Designing a minibinder for an Anaerolineae winged helix DNA-binding protein

The target is a winged helix DNA-binding protein from Anaerolineae, possibly a single domain of it.

Target sequence: MTGLEPSREERVKAIHDAFIALMWISKRQFAHRLQAFGLTQPQFMTLATLTAHREACTMSDLIHVTFQDAPTMTGVIDRLVKMKLVERTRTETDRRVVLVQATPAGFELVKQIEEQTLCDATNGFASLTDEELSALEQLLRFILRMHLRRTLSSSEADLEAELEKLKLFGRDLIHYAKLEQDKMNSQESS

Starting binder sequence: SDRDRLIIAMIEYYISIREHGPSDPETKELADLVQRLAKKLGVKNPAELSDDMSFFFSFFFIF

Predicted complex (target, then binder):
């Protein structure tokens, strides 16, 4: 029986359990949010992939990079075309090649989903001080570094290079959150 | 472990999609790496990998 304070081992277990719970809750909440926009997760993943870059891509490249089989991807694209979020075109040089790209409506829908998600996240963190946000960021970076060290088991240069890639990933997310907060503050002041 | 390597490869794949697009050779090489690591881990159901990818993308819409 523990005393008034949990042991270090009990605290680590609680943190681990919280991560598991957060993963389950986050996945369910995201699927529910997509439903409000009329999308399934495979449909959103495909649309997000197409909007990440403005160039049309072949069905073959799309199937390759989304880990879907051809019948499944064809069904997803058919649905997205019916929703007017994606269109098929053919090249002028080889009309047997089908190209797929997001429409302006497709780009706008992904943007709306991203903006709403970021706004909800920013509001969720609104009660934290800058010091608390910095502490959370540093602890998450520690966890990332711990996992990279176990995975790479190579030179510190390799570890730092991979960590730098993850910083760009995290930096983009933190940058967007700060930008949206600045917009909110400016609209109140201006 | 091979699971940790899969997670890192998935992150690099996502970054490559956003930086280079789905048609880029680097993005396709990263997609191949993700598939090979998943297979090495004995993933019997491609839906398990697809669920992991969907959950991974979810992090950008929670935070």
């Amino acid at each position: 029986m523990t005393g008034l304070e949990p042991s270090r081992e009990e605290r680590v277990k609680a943190i681990h359990d919280a991560f598991i719970a957060l993963m389950w809750i986050s996945k369910r909440q995201f699927a529910h949010r997509l439903q409000a926009f009329g999308l399934t997760q495979p449909q959103f993943m495909t649309l997000a992939t197409l909007t990440a870059h403005r160039e049309a891509c072949t069905m073959s490249d799309l199937i390759h990079v989304t880990f879907q089989d051809a019948p499944t991807m064809t069904g997803v694209i058919d649905r997205l075309v019916k929703m007017k979020l994606v269109e098929r075109t053919r090249t002028e040089t080889d009309r047997r090649v089908v190209l797929v790209q997001a429409t302006p409506a497709g780009f706008e829908l992904v943007k709306q989903i991203e903006e709403q998600t970021l706004c909800d996240a920013t509001n969720g963190f609104a009660s934290l001080t800058d010091e608390e946000l910095s502490a959370l960021e540093q602890l998450l970076r520690f966890i990332l570094r711990m996992h990279l060290r176990r995975t790479l088991s190579s030179s510190e240069a390799d570890l730092e290079a991979e960590l730098e890639k993850l910083k760009l990933f995290g930096r983009d997310l933190i940058h967007y959150a700060k930008l949206e907060q600045d917009k909110m503050n400016s609209q109140e002041s201006s | 472990s091979d699971r940790d390597r899969l997670i890192i490869a998935m992150i690099e794949y996502y970054i490559s999609i956003r930086e280079h697009g789905p048609s880029d050779p680097e993005t396709k090489e990263l997609a191949d790496l993700v598939q090979r690591l998943a297979k090495k881990l004995g993933v019997k159901n491609p839906a398990e990998l697809s669920d992991d990818m969907s959950f991974f993308f979810s992090f950008f819409f929670i935070f």

All structures and binding effects described here were computed, not measured.

Trial 1. A31F and V34A exchanged bulk between two positions in the binder's second helix. The starting design, the first baseline, had no reliable placement on the target, so neither old residue had known contacts. Predicted affinity was lower. The variant also lacked a dependable pose, leaving no structural explanation.

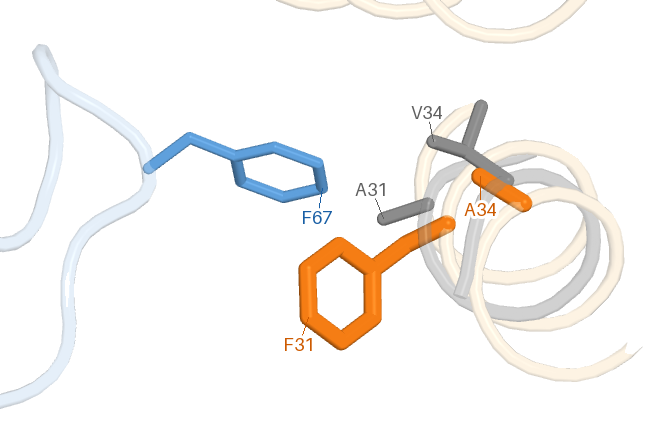
A31F and V34A near target F67, with old side chains gray, new ones orange and target residues blue. Each close-up shows one of several predicted models, with close polar atoms joined by dashes; the description keeps to bonds found in a majority of the models.

Trial 2. F56D replaced an aromatic ring in the third helix, likewise without assignable contacts, with a small acid. It came out behind in the prediction. The binding arrangement remained uncertain, so the cause is unknown.

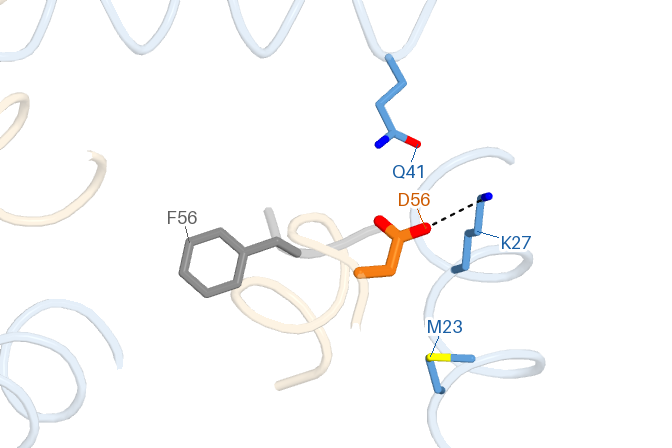
F56D with target M23, K27 and Q41.

Trial 3. D4E lengthened an acid in the first helix, and F61R put a positive charge in the third. Neither old residue had an established partner. The pair was predicted to boost binding and became the baseline. A defined pose emerged, with binder E4 hydrogen-bonded to target H147 and T151, and binder R61 forming a salt bridge with target E114. Either change, or both, may have helped anchor the binder.

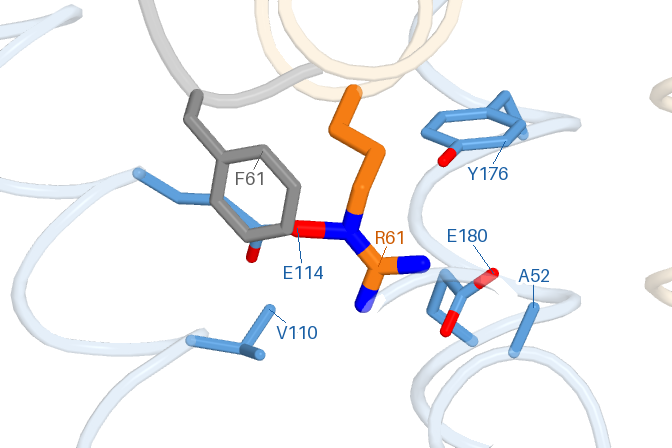
F61R with target A52, V110, E114, Y176 and E180.

Trial 4. S58H enlarged a third-helix serine that rested against target F30. Predicted affinity was much higher, and the change was kept. The histidine lay against target F30, F44, I113, E114 and T117, and hydrogen-bonded to T117. Nearby, binder F59 reached target T117 and binder R61 bonded to the backbone of target A48. A ring with polar nitrogens probably suits this largely hydrophobic pocket by filling space that serine left empty while satisfying the threonine hydroxyl.

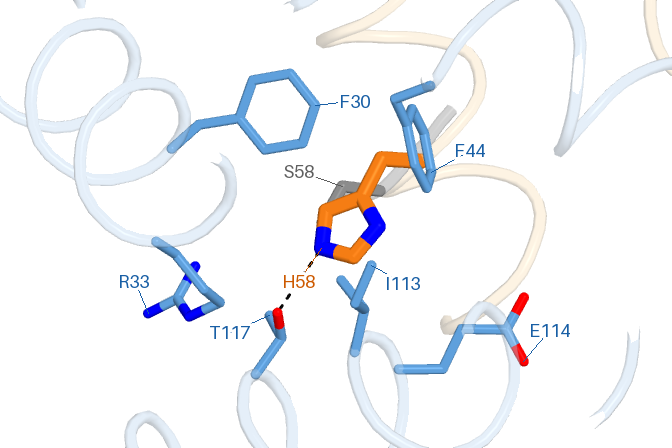
S58H with target F30, R33, F44, I113, E114 and T117.

Trial 5. D51V and F55M altered the third helix. Binder D51 touched target Q41 and bonded to it through its own backbone, while binder F55 lay across target M23, S26, K27 and F30. The variant came out far behind in the prediction. The pose shifted: V51 met target Q41 and M45 without the hydrogen bond, and M55 met target F30, L34 and Q41. Losing the broad ring or the polar attachment could have moved the helix.

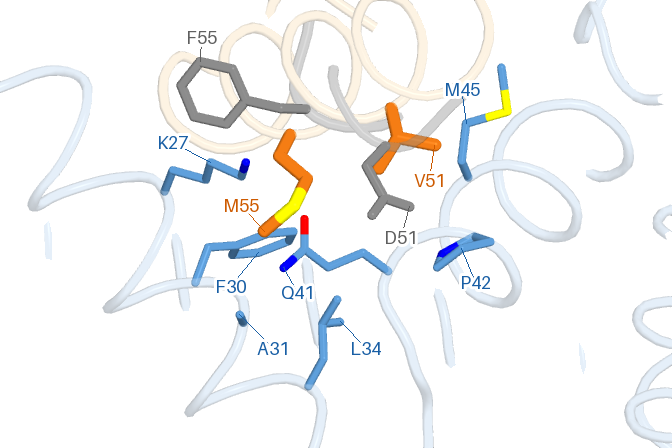
F55M and D51V with target K27, F30, L34, Q41 and M45.

Trial 6. I8T changed a first-helix residue that grazed target L152 and E162. F57W enlarged a third-helix ring seated on target M45, A48, T49 and A52. Together they were predicted to diminish binding. Binder T8 only brushed target K165, while W57 kept target A48 and A52 but traded M45 and T49 for F44. Tryptophan may fit this patch less well, although the other change could also be responsible.

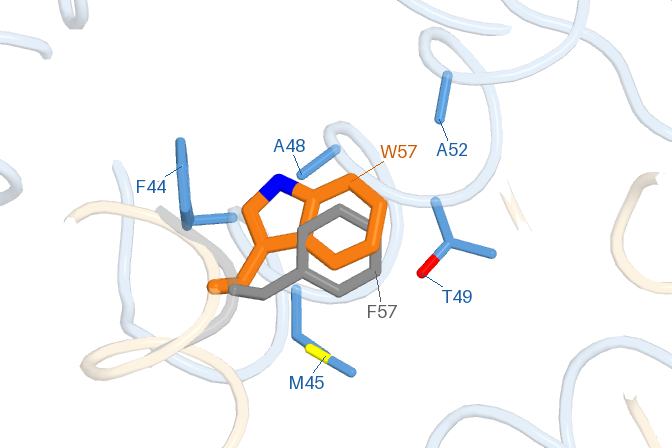
F57W with target F44, M45, A48, T49 and A52.

Trial 7. Y13Q removed a first-helix ring that contacted target M45, V65 and F67 and hydrogen-bonded to the V65 backbone. Predicted affinity was much lower. Glutamine kept that bond and the F67 contact, but no longer packed against target M45 or V65, and the binder shifted. This suggests that the hydrogen bond alone is insufficient and the aromatic surface helps hold the pose.

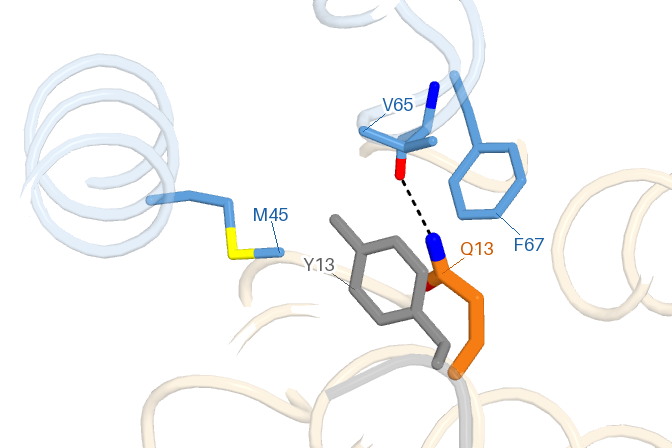
Y13Q with target M45, V65 and F67.

Trial 8. K28L replaced a second-helix lysine that touched target H64 and formed a salt bridge with target D61. L49A shortened a third-helix leucine resting on target F67. The pair fell far behind in the prediction, and no reliable pose remained. Removing a charge pair and hydrophobic cover together was plausibly costly, but their shares cannot be separated.

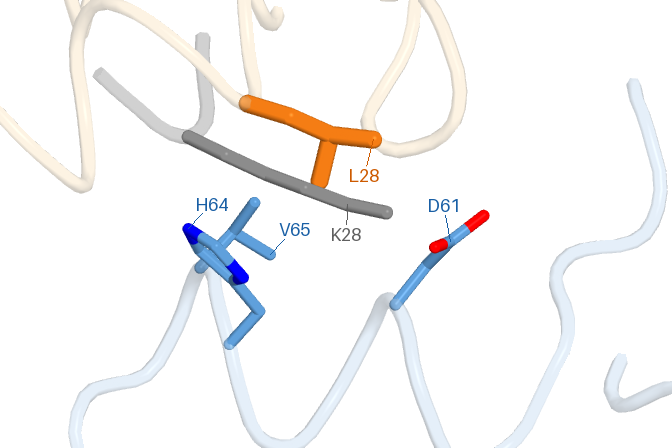
K28L with target D61, H64 and V65.

Trial 9. L49R introduced charge where the binder met target F67, and F55I removed the ring spanning target M23, S26, K27 and F30. These changes were predicted to diminish binding greatly. The binder's placement became uncertain. Arginine may substitute poorly for a hydrophobic side chain, and isoleucine offers less flat surface than phenylalanine, but neither was tested alone.

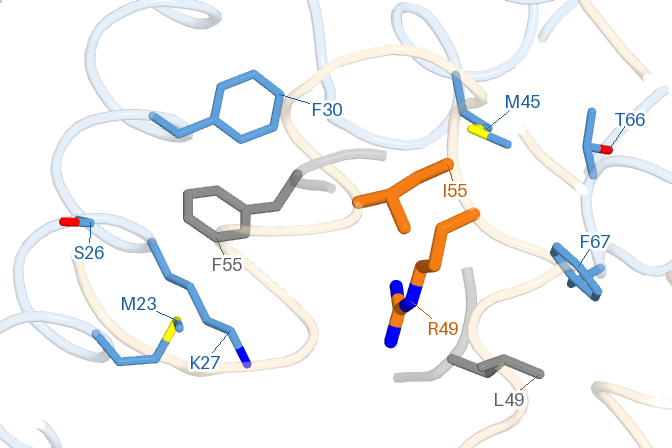
F55I and L49R with target M23, S26, K27, F30 and F67.

Trial 10. P22K changed a proline in the loop between the binder's first two helices, where it touched target T49 and C57. Predicted affinity dropped sharply, and the model gave no dependable pose. Proline restricts the backbone and presents a compact nonpolar surface, so a flexible, charged lysine may have disturbed both the turn and its fit.

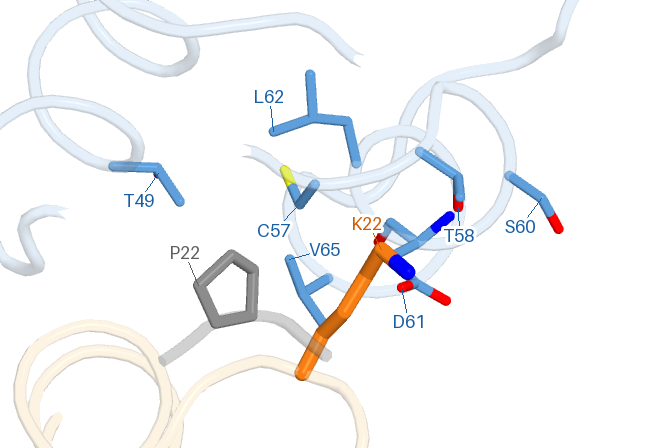
P22K with target T49, C57 and D61.

Trial 11. L49I swapped the binder leucine on target F67 for its isomer. It came out behind in the prediction. Isoleucine still touched F67, which binder Q35 now also reached, while binder F59 left target T117. The contacts offer no clear explanation, though branching nearer the backbone may suit this helical position less well.

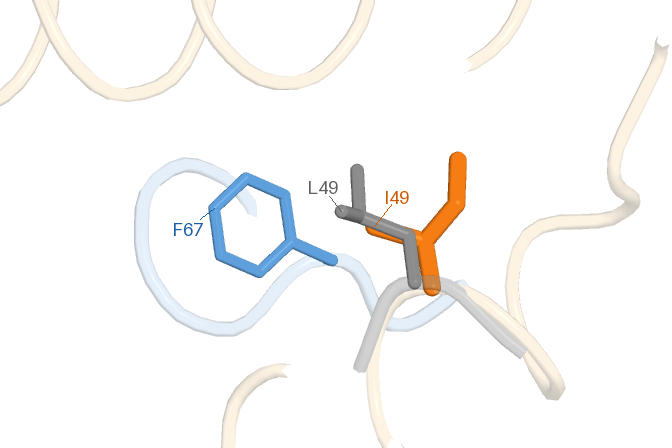
L49I with target F67.

Trial 12. E4K reversed a first-helix charge touching target T151, and M53R added a third-helix charge where methionine lay on target F67. Predicted affinity was far lower, with no trustworthy pose. Lysine might be repelled by target R150, or arginine might fit poorly in the hydrophobic cluster around F67.

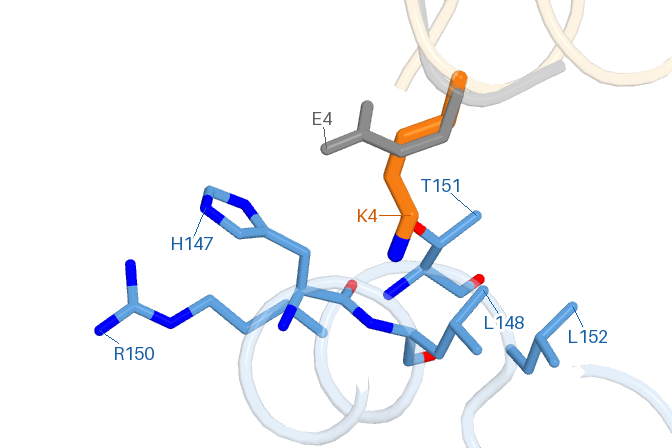
E4K with target H147, R150 and T151.

Trial 13. E4N neutralized the binder residue on target T151, while E19R reversed a first-helix charge that just reached target H53. The changes were predicted to diminish binding. Binder N4 hydrogen-bonded to target T151, and R19 still only skimmed target H53. Farther away, binder F59, R61 and F63 lost contact with target T117, A52 and L118, respectively. The local contacts do not account for that loosening.

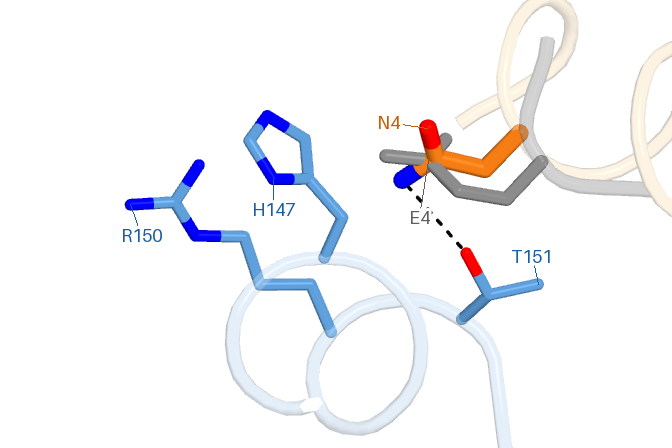
E4N with target H147, R150 and T151.

Trial 14. R61E reversed the charge of the binder arginine that paired with target E114, touched target A52 and bonded to the target A48 backbone. Predicted affinity was lower. The glutamate sat close to the equally negative E114, and neighboring binder H58, F59 and F63 lost contacts. Repulsion in place of a salt bridge is the likely reason, supporting a positive charge here.

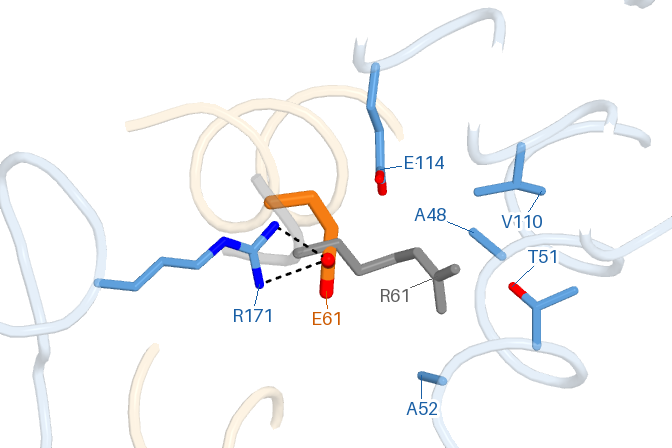
R61E with target A48, A52 and E114.

Trial 15. Q35R changed a second-helix glutamine with only marginal contact to target F67. F63Q replaced the binder's terminal ring, which rested on target L118. The pair came out ahead in the prediction and became the baseline. Binder R35 lay against target H64 and F67 and bonded to the H64 backbone. Binder Q63 met target F169 and G170 and bonded to the F169 backbone. These additions apparently outweighed losses elsewhere, including the bond from binder S50 to the target T66 backbone, though neither change can be credited alone.

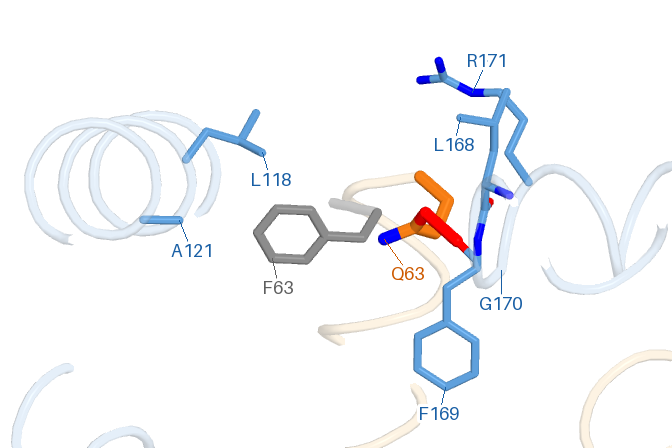
F63Q with target L118, F169 and G170.

Trial 16. I7F and H20N altered the first helix, where I7 had no consistent target contact and H20 grazed target H53 and E55. Predicted affinity was essentially unchanged, so the baseline stayed. Binder F7 only brushed target F169, N20 remained peripheral, and Q63 lost its backbone bond. Both changed positions may be too marginal to contribute much.

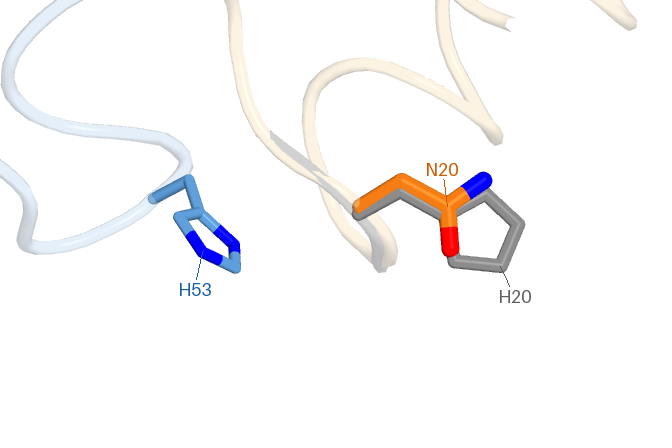
H20N with target H53.

The best design overall came from trial 15 and carried D4E, Q35R, S58H, F61R and F63Q. It had a confidently modelled interface and much higher predicted affinity than the start.

Final binder sequence: SDRERLIIAMIEYYISIREHGPSDPETKELADLVRRLAKKLGVKNPAELSDDMSFFFHFFRIQ

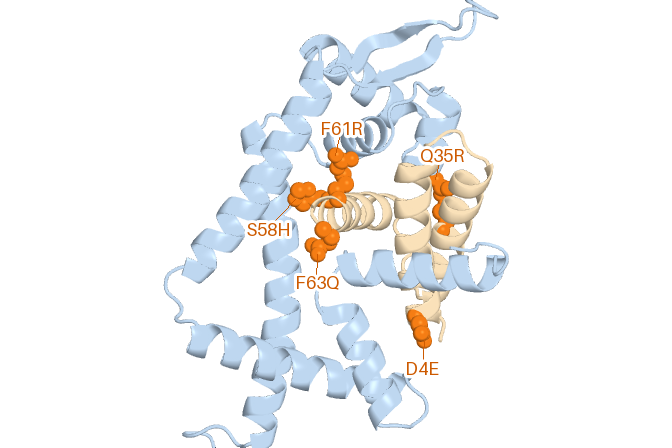
The final complex, with the target pale blue, the binder pale orange and side chains differing from the start as orange spheres.

The predictions favor hydrophobic packing supported by well-placed polar groups. The clearest evidence, from single changes, supports binder H58 filling the pocket by target F30, F44 and T117, Y13 covering target M45, V65 and F67, and P22 holding the loop beside target C57. It also supports leucine at binder position 49 against target F67, and a positive residue at position 61 facing target E114.

Paired changes give less certain support to binder F55 on target M23 and F30, F57 on target M45 and T49, M53 on target F67, and K28 opposite target D61. The same caution applies to binder R35 and Q63, which hydrogen-bond to the target backbone. In the final model, binder I11, Y14 and I15 also cover target I174, but they were never varied.

The predictions argue against placing an acid beside target E114, replacing binder Y13 with a ringless polar residue, or putting lysine in place of binder P22. More tentatively, they discourage burying charge in the hydrophobic cluster around target F67.